Mutating a minibinder against a DUF2513 domain-containing protein from Bacillales

Target sequence: MKRDMEIVRGMLLEFASGEGRTSFNTVIEEDKVYIYHLKIMREAGLIDYKESGYKGGMVLLDIPTLTWFGNDYLDTVANESVWSRTKAGLKEKGFELSGVPFQVLKDYAAFQLKQFMGIE

Starting binder: SEEEEAEKLIKIVESNPDYPKKARAIVKYLRRILNSGDDSEASKYKLENSLEDLKYLLEEIKEEEEQ

The two are predicted to dock like this:
Amino acid sequence: MKRDMEIVRGMLLEFASGEGRTSFNTVIEEDKVYIYHLKIMREAGLIDYKESGYKGGMVLLDIPTLTWFGNDYLDTVANESVWSRTKAGLKEKGFELSGVPFQVLKDYAAFQLKQFMGIE
Amino acid sequence: SEEEEAEKLIKIVESNPDYPKKARAIVKYLRRILNSGDDSEASKYKLENSLEDLKYLLEEIKEEEEQ
């Protein structure tokens, strides 16, 4: 399974708004995908959470919280115009989101944000 | 209805402080769904799945207490 940066952005938006699923059944494919992204996002330092197990799988004890770094990244990519421009610009250069290292994506999105704000 | 069953289980868990944090976490999510007033199919699916997870967890807790 490979990270999907649309899913990552969507989950960050959800958590920042105080929303988010709390329980997951590990036999359900959609739940496996969500759990995978939770784990890699925590590993990457974007979010923090605590989990507990039960017979069906996993429960989050609270909605994940964004770290300082997670907030900074979300602030860069949250604007729909900035995000749309970031994806379009990468595609124009021959890249897909899944093929771009995170730091490169973050830097490119930051460039798009500066252009959108009128800052060079 | 699933909404009525959810309300019943929510009250049971909330009325007893001895329930573990994981049960409270699911109940908190169920309350957010019910309070949203969202009648979409997506919202109904979230309610159904979370309610089923809570029921399975509560059965696990009950079994552990009987041992």

All structures and outcomes here come from a prediction model, with no binding measured.

1. The first candidate makes D53E, Y56H and L57Y in helix 3 of the starting binder, the initial baseline. Binder Asp53 hydrogen-bonds to target Ser23 and Tyr54, while binder Tyr56 lies along target Tyr54, Lys55 and Gly56, and binder Leu57 touches that same Tyr54. Predicted affinity is far lower. The binder cannot be placed reliably, and no single mutation can be blamed.

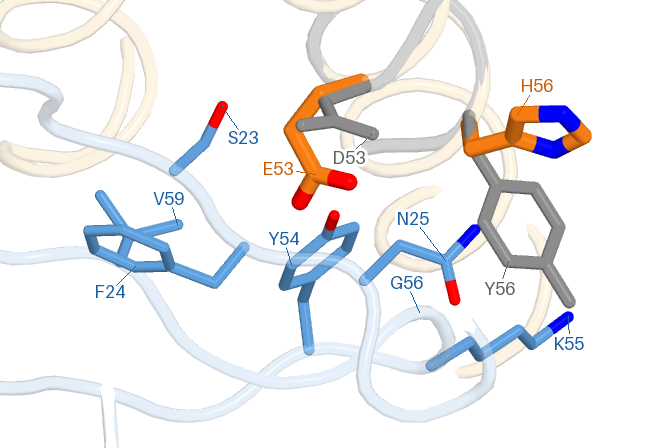
D53E and Y56H overlaid on the baseline pose, with old side chains gray, new ones orange, and target residues including Ser23, Tyr54 and Lys55 blue. Only one of the repeated predictions is pictured each time, with dashes for its possible hydrogen bonds; only those that persist from model to model count as bonds in the text.

2. Y29E replaces a helix 2 tyrosine that rests on target Gly20, Arg21 and Thr22. It is predicted to be strongly deleterious. No dependable pose emerges, suggesting that this baseline relies on the ring's packing.

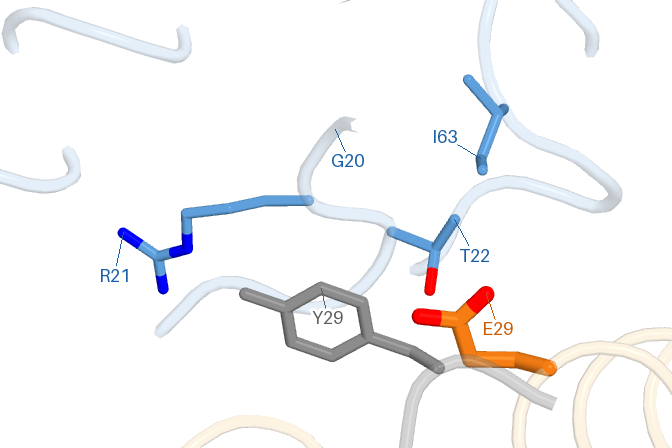
Y29E beside target Gly20, Arg21 and Thr22.

3. D53N puts an amide in place of the carboxylate bonded to target Ser23 and Tyr54. The candidate comes out far behind in the prediction. Its placement is uncertain; since size hardly changes, charge or hydrogen-bonding pattern may matter in this setting.

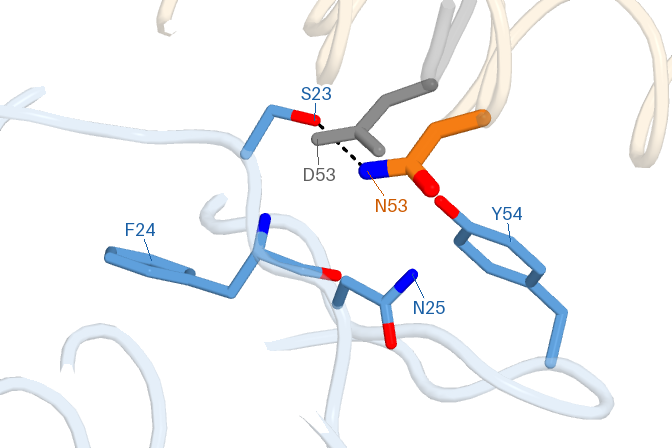
D53N near target Ser23 and Tyr54.

4. A25F, S50N and D53L alter an alanine against target Leu61, a serine grazing target Ser23, and the hydrogen-bonding aspartate. The predicted effect is sharply negative. No trustworthy complex results, perhaps because leucine's side chain cannot hydrogen-bond or phenylalanine crowds the interface.

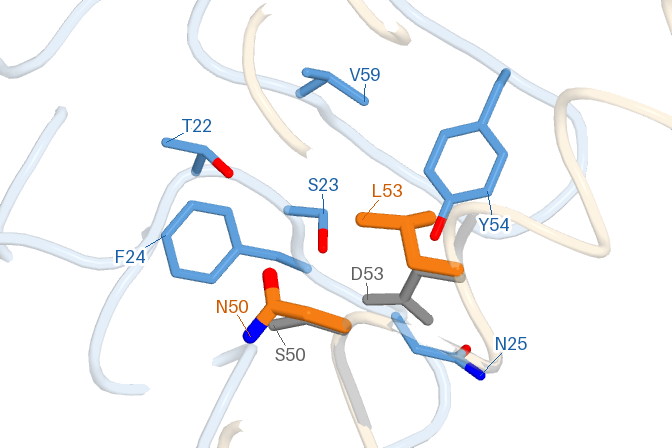
D53L and S50N overlaid on the baseline pose near target Ser23 and Tyr54.

5. A25K lengthens and charges the small side chain touching target Leu61. It is far inferior by the score. With no reliable pose to inspect, a plausible explanation is that lysine fits poorly against this nonpolar patch.

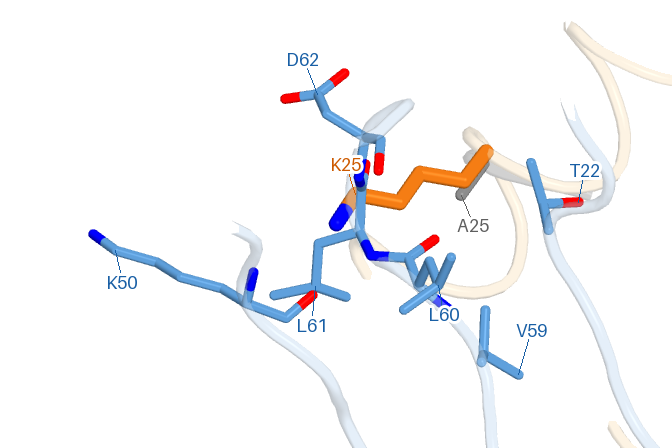
A25K overlaid on the baseline pose near target Val59 and Leu61.

6. R32Y, D53N and E60N change an arginine against target Ile63, the aspartate at target Ser23, and a glutamate that contacts target Tyr54 and bonds to the target Lys55 backbone. Predicted affinity is much lower. The binding mode is unresolved, and D53N, already costly alone, could account for the drop.

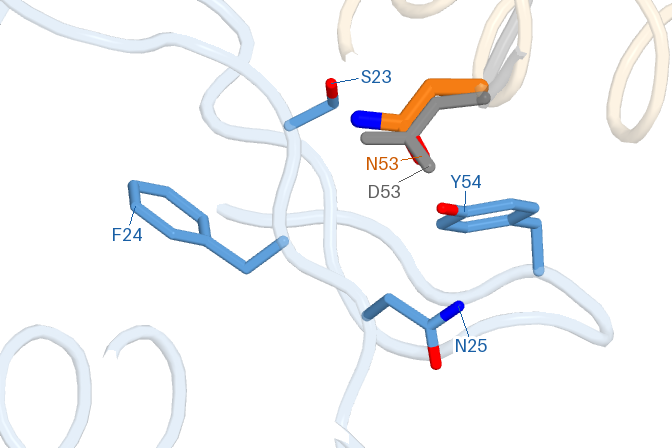
D53N overlaid on the baseline pose beside target Ser23 and Tyr54.

7. Y29E, N49R and D53N replace the tyrosine over target Gly20 to Thr22, a helix 3 asparagine with no lasting contact, and the aspartate at target Ser23. The combination is predicted to be beneficial and becomes the baseline. Binder Glu29 hydrogen-bonds to the backbones and side chains of target Thr22 and Ser23, and binder Asn53 does likewise with that serine. Binder Arg49 forms salt bridges with target Glu30 and Asp31, despite the nearby positive charge of target Arg21. Binder Lys28 and Arg32 gain hydrogen bonds, while some contacts with target Val59 and Lys55 disappear. Y29E and D53N are each deleterious alone in the prediction, so the mutations probably cooperate, perhaps with the new arginine as an anchor.

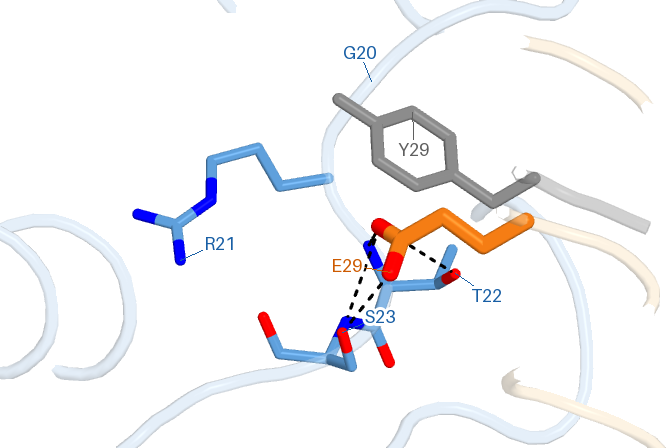
Y29E with target Gly20, Arg21, Thr22 and Ser23.

8. K21E, A42K and E60Y change a lysine brushing target Leu61, an alanine without a steady partner, and the glutamate bonded to the target Lys55 backbone. This candidate comes out ahead in the prediction, and all three mutations are kept. Binder Glu21 now rests against target Leu61, and binder Tyr60 against target Tyr54, while binder Lys42 remains unengaged. Binder Lys22 trades its bond to target Gly53 for one to Ser52 and regains target Val59. Better packing may explain the gain, though no mutation is isolated.

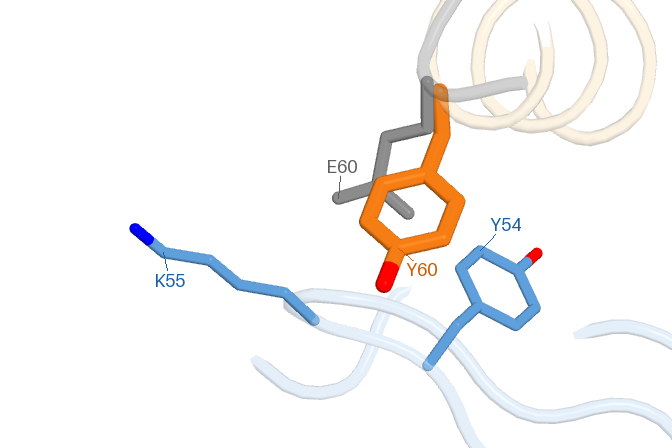
E60Y next to target Tyr54 and Lys55.

9. E29Y restores tyrosine where glutamate bonds to target Thr22 and Ser23. The predicted effect is strongly negative. The tyrosine packs and bonds at target Gly20 instead, and binder Lys28 and Arg32 lose hydrogen bonds. The preference seen in candidate 2 has reversed, so the residue favored here apparently depends on the rest of the interface.

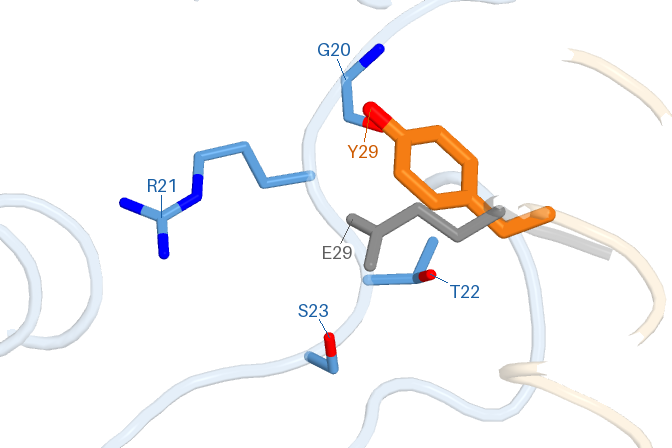
E29Y alongside target Gly20, Thr22 and Ser23.

10. K28V, R32N and Y60T shorten three side chains. Binder Lys28 bonds to the target Leu61 backbone and pairs with target Asp62, binder Arg32 engages target Thr22 and Ile63, and binder Tyr60 meets target Tyr54. The result is markedly inferior by the score. None of the replacements holds a contact, probably for lack of reach.

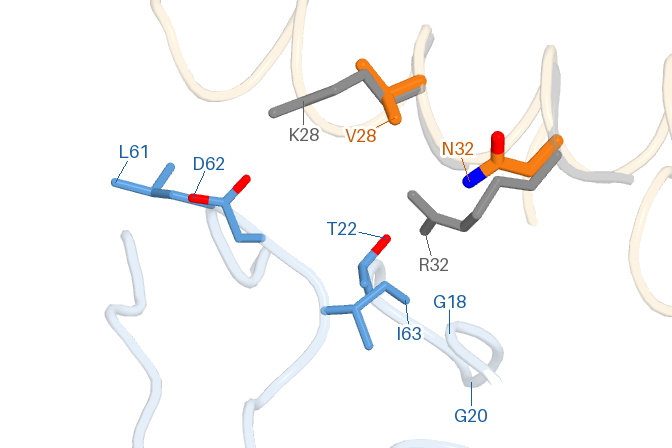
R32N and K28V near target Thr22, Leu61, Asp62 and Ile63.

11. E29N, R49K and Y56A alter the glutamate at target Thr22 and Ser23, the arginine bridging target Glu30 and Asp31, and a tyrosine contacting target Tyr54 and Lys55. Predicted affinity falls steeply. Binder Asn29 keeps only target Thr22, and binder Ala56 scarcely reaches target Tyr54. Binder Lys49 loses the salt bridges yet stays near target Arg21, hinting that positive charge alone is insufficient.

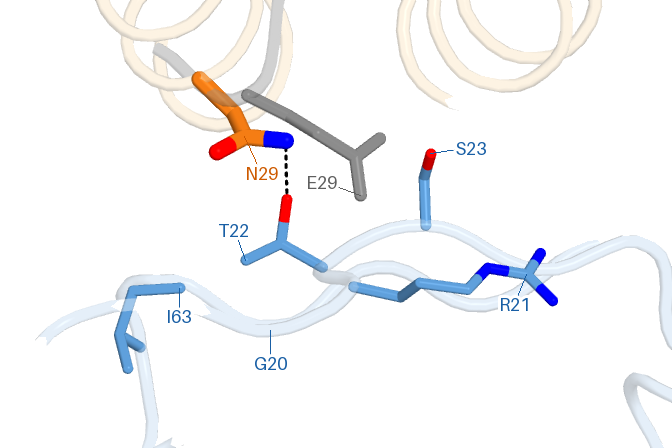
E29N beside target Thr22 and Ser23.

12. I26T, E29S and R32Y replace an isoleucine lying on target Ser23 and Val59, plus the glutamate and arginine bonded to target Thr22. The candidate finishes far behind in the prediction. No convincing pose is found, possibly because nonpolar packing and hydrogen bonds are weakened together.

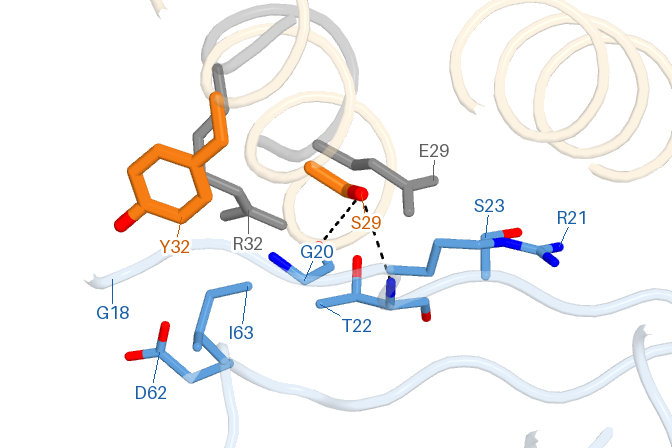
E29S and R32Y near target Thr22, Ser23 and Ile63.

13. R32L changes only the arginine that bonds to target Thr22 and leans on target Ile63. It is predicted to be deleterious. Leucine keeps neither contact, suggesting that arginine's length and polar tip serve better here than simple hydrophobicity.

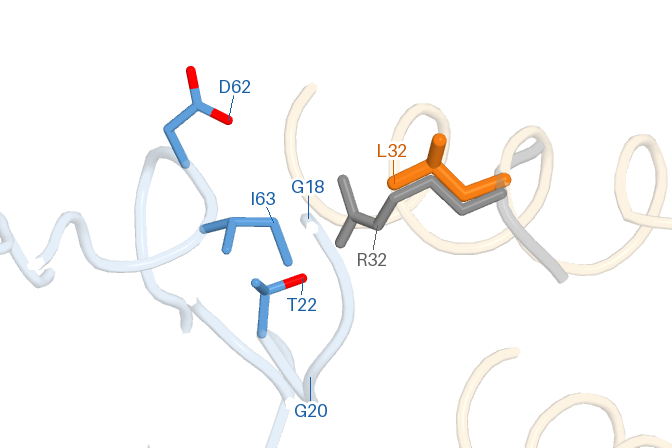
R32L with target Thr22 and Ile63.

14. E29I, S50D and Y60L replace the glutamate bonded to target Thr22 and Ser23, the serine skimming target Ser23, and the tyrosine on target Tyr54. Predicted affinity is far lower. Binder Asp50 gains a hydrogen bond to target Ser23, but binder Ile29 offers only packing against target Thr22, and binder Leu60 makes marginal contact. Binder Lys22 and Arg32 also lose hydrogen bonds, so the losses probably outweigh the gain.

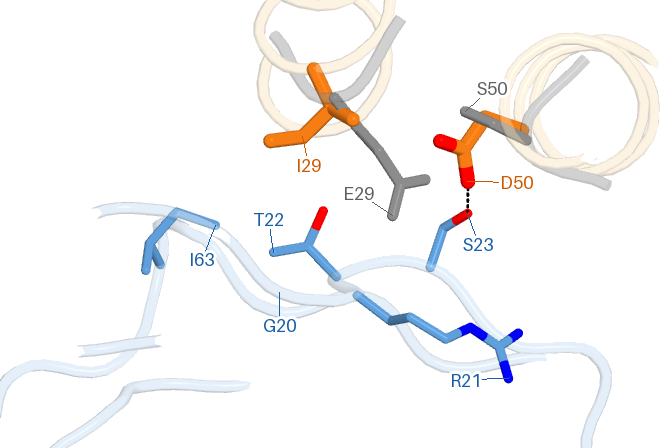
E29I and S50D around target Thr22 and Ser23.

15. K46H replaces a helix 3 lysine that has no persistent target contact. The candidate is superior by the score and becomes the baseline. Binder His46 settles against target Arg21, and binder Lys42 now forms a salt bridge with target Glu14. A mostly neutral ring is plausibly a better neighbor for arginine than another positive charge.

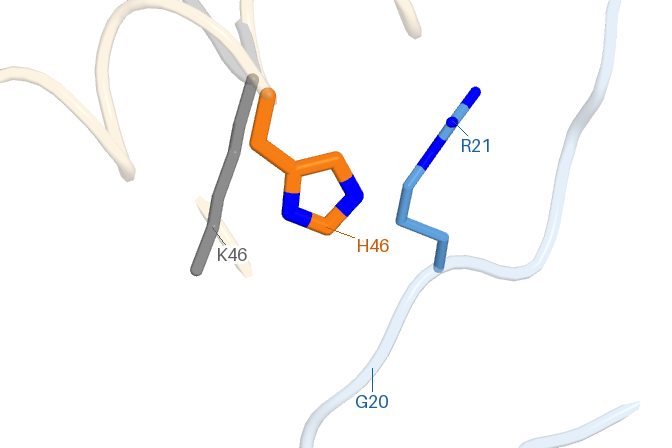
K46H beside target Gly20 and Arg21.

16. Y45R replaces a helix 3 tyrosine that touches and hydrogen-bonds to target Glu30. The mutation is predicted to be neutral and is not kept. Arginine forms a salt bridge with the same glutamate, apparently an even trade.

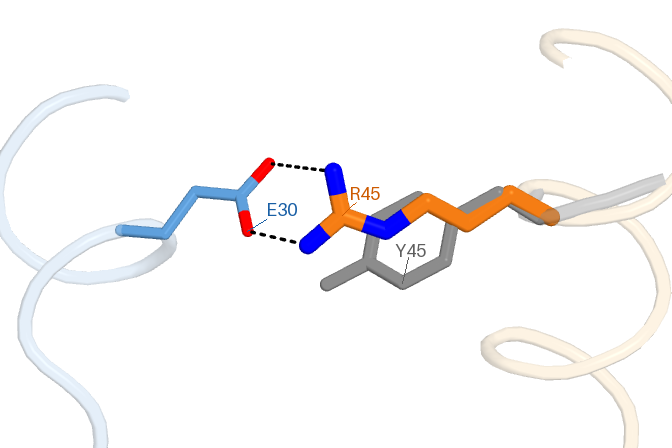
Y45R facing target Glu30.

17. K28R exchanges the lysine that engages the target Leu61 backbone and target Asp62. Predicted affinity is about the same, so the baseline stands. Arginine reproduces both interactions, which likely explains the tie.

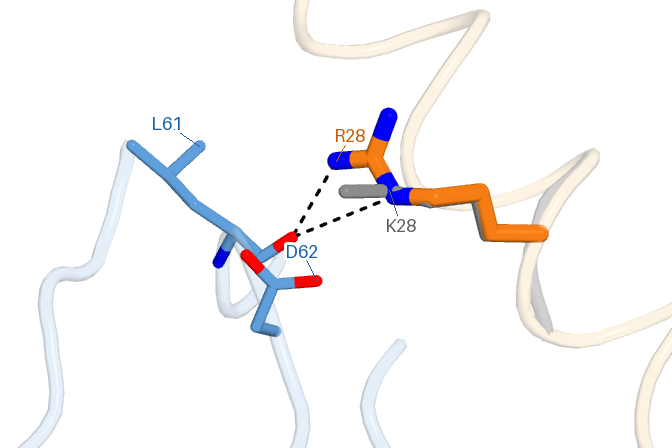
K28R next to target Leu61 and Asp62.

The best design is candidate 15, which carries K21E, Y29E, A42K, K46H, N49R, D53N and E60Y and comes out far ahead of the start in the prediction.

Final binder: SEEEEAEKLIKIVESNPDYPEKARAIVKELRRILNSGDDSEKSKYHLERSLENLKYLLEYIKEEEEQ

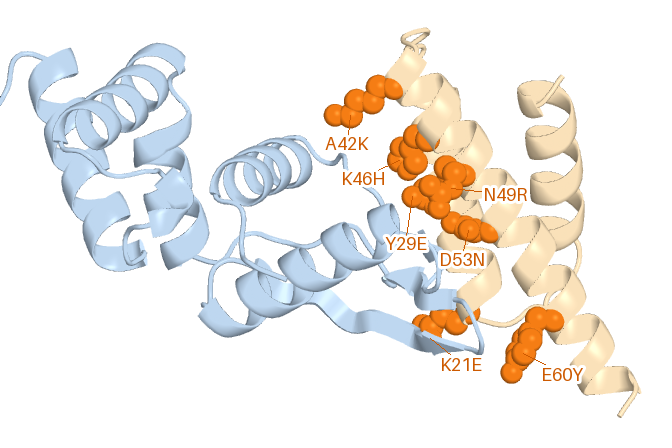
The final complex, with the target pale blue, the binder pale orange, and side chains that differ from the start as orange spheres.

The predictions favor a hydrogen-bond network around target Thr22 and Ser23, supplied by binder Glu29, Arg32 and Asn53, together with binder Arg49 pairing with target Glu30 and Asp31. Binder Glu29, Arg49 and Asn53 are best treated as a set. Long basic residues suit binder position 28, opposite target Asp62, and tyrosine or arginine suits position 45, opposite target Glu30. Histidine is preferred to lysine at binder position 46, beside target Arg21, with binder Lys42 reaching target Glu14.

Around this polar center, the modelled interface places small, nonpolar binder Ala25 and larger Ile26 on target Val59, and binder Lys22, Tyr56, Leu57 and Tyr60 around target Tyr54. The predictions disfavor lysine at binder position 25, leucine at 32, and introducing Y29E or D53N alone. Shortening several contacting side chains at once also fares poorly, although the individual costs remain unresolved.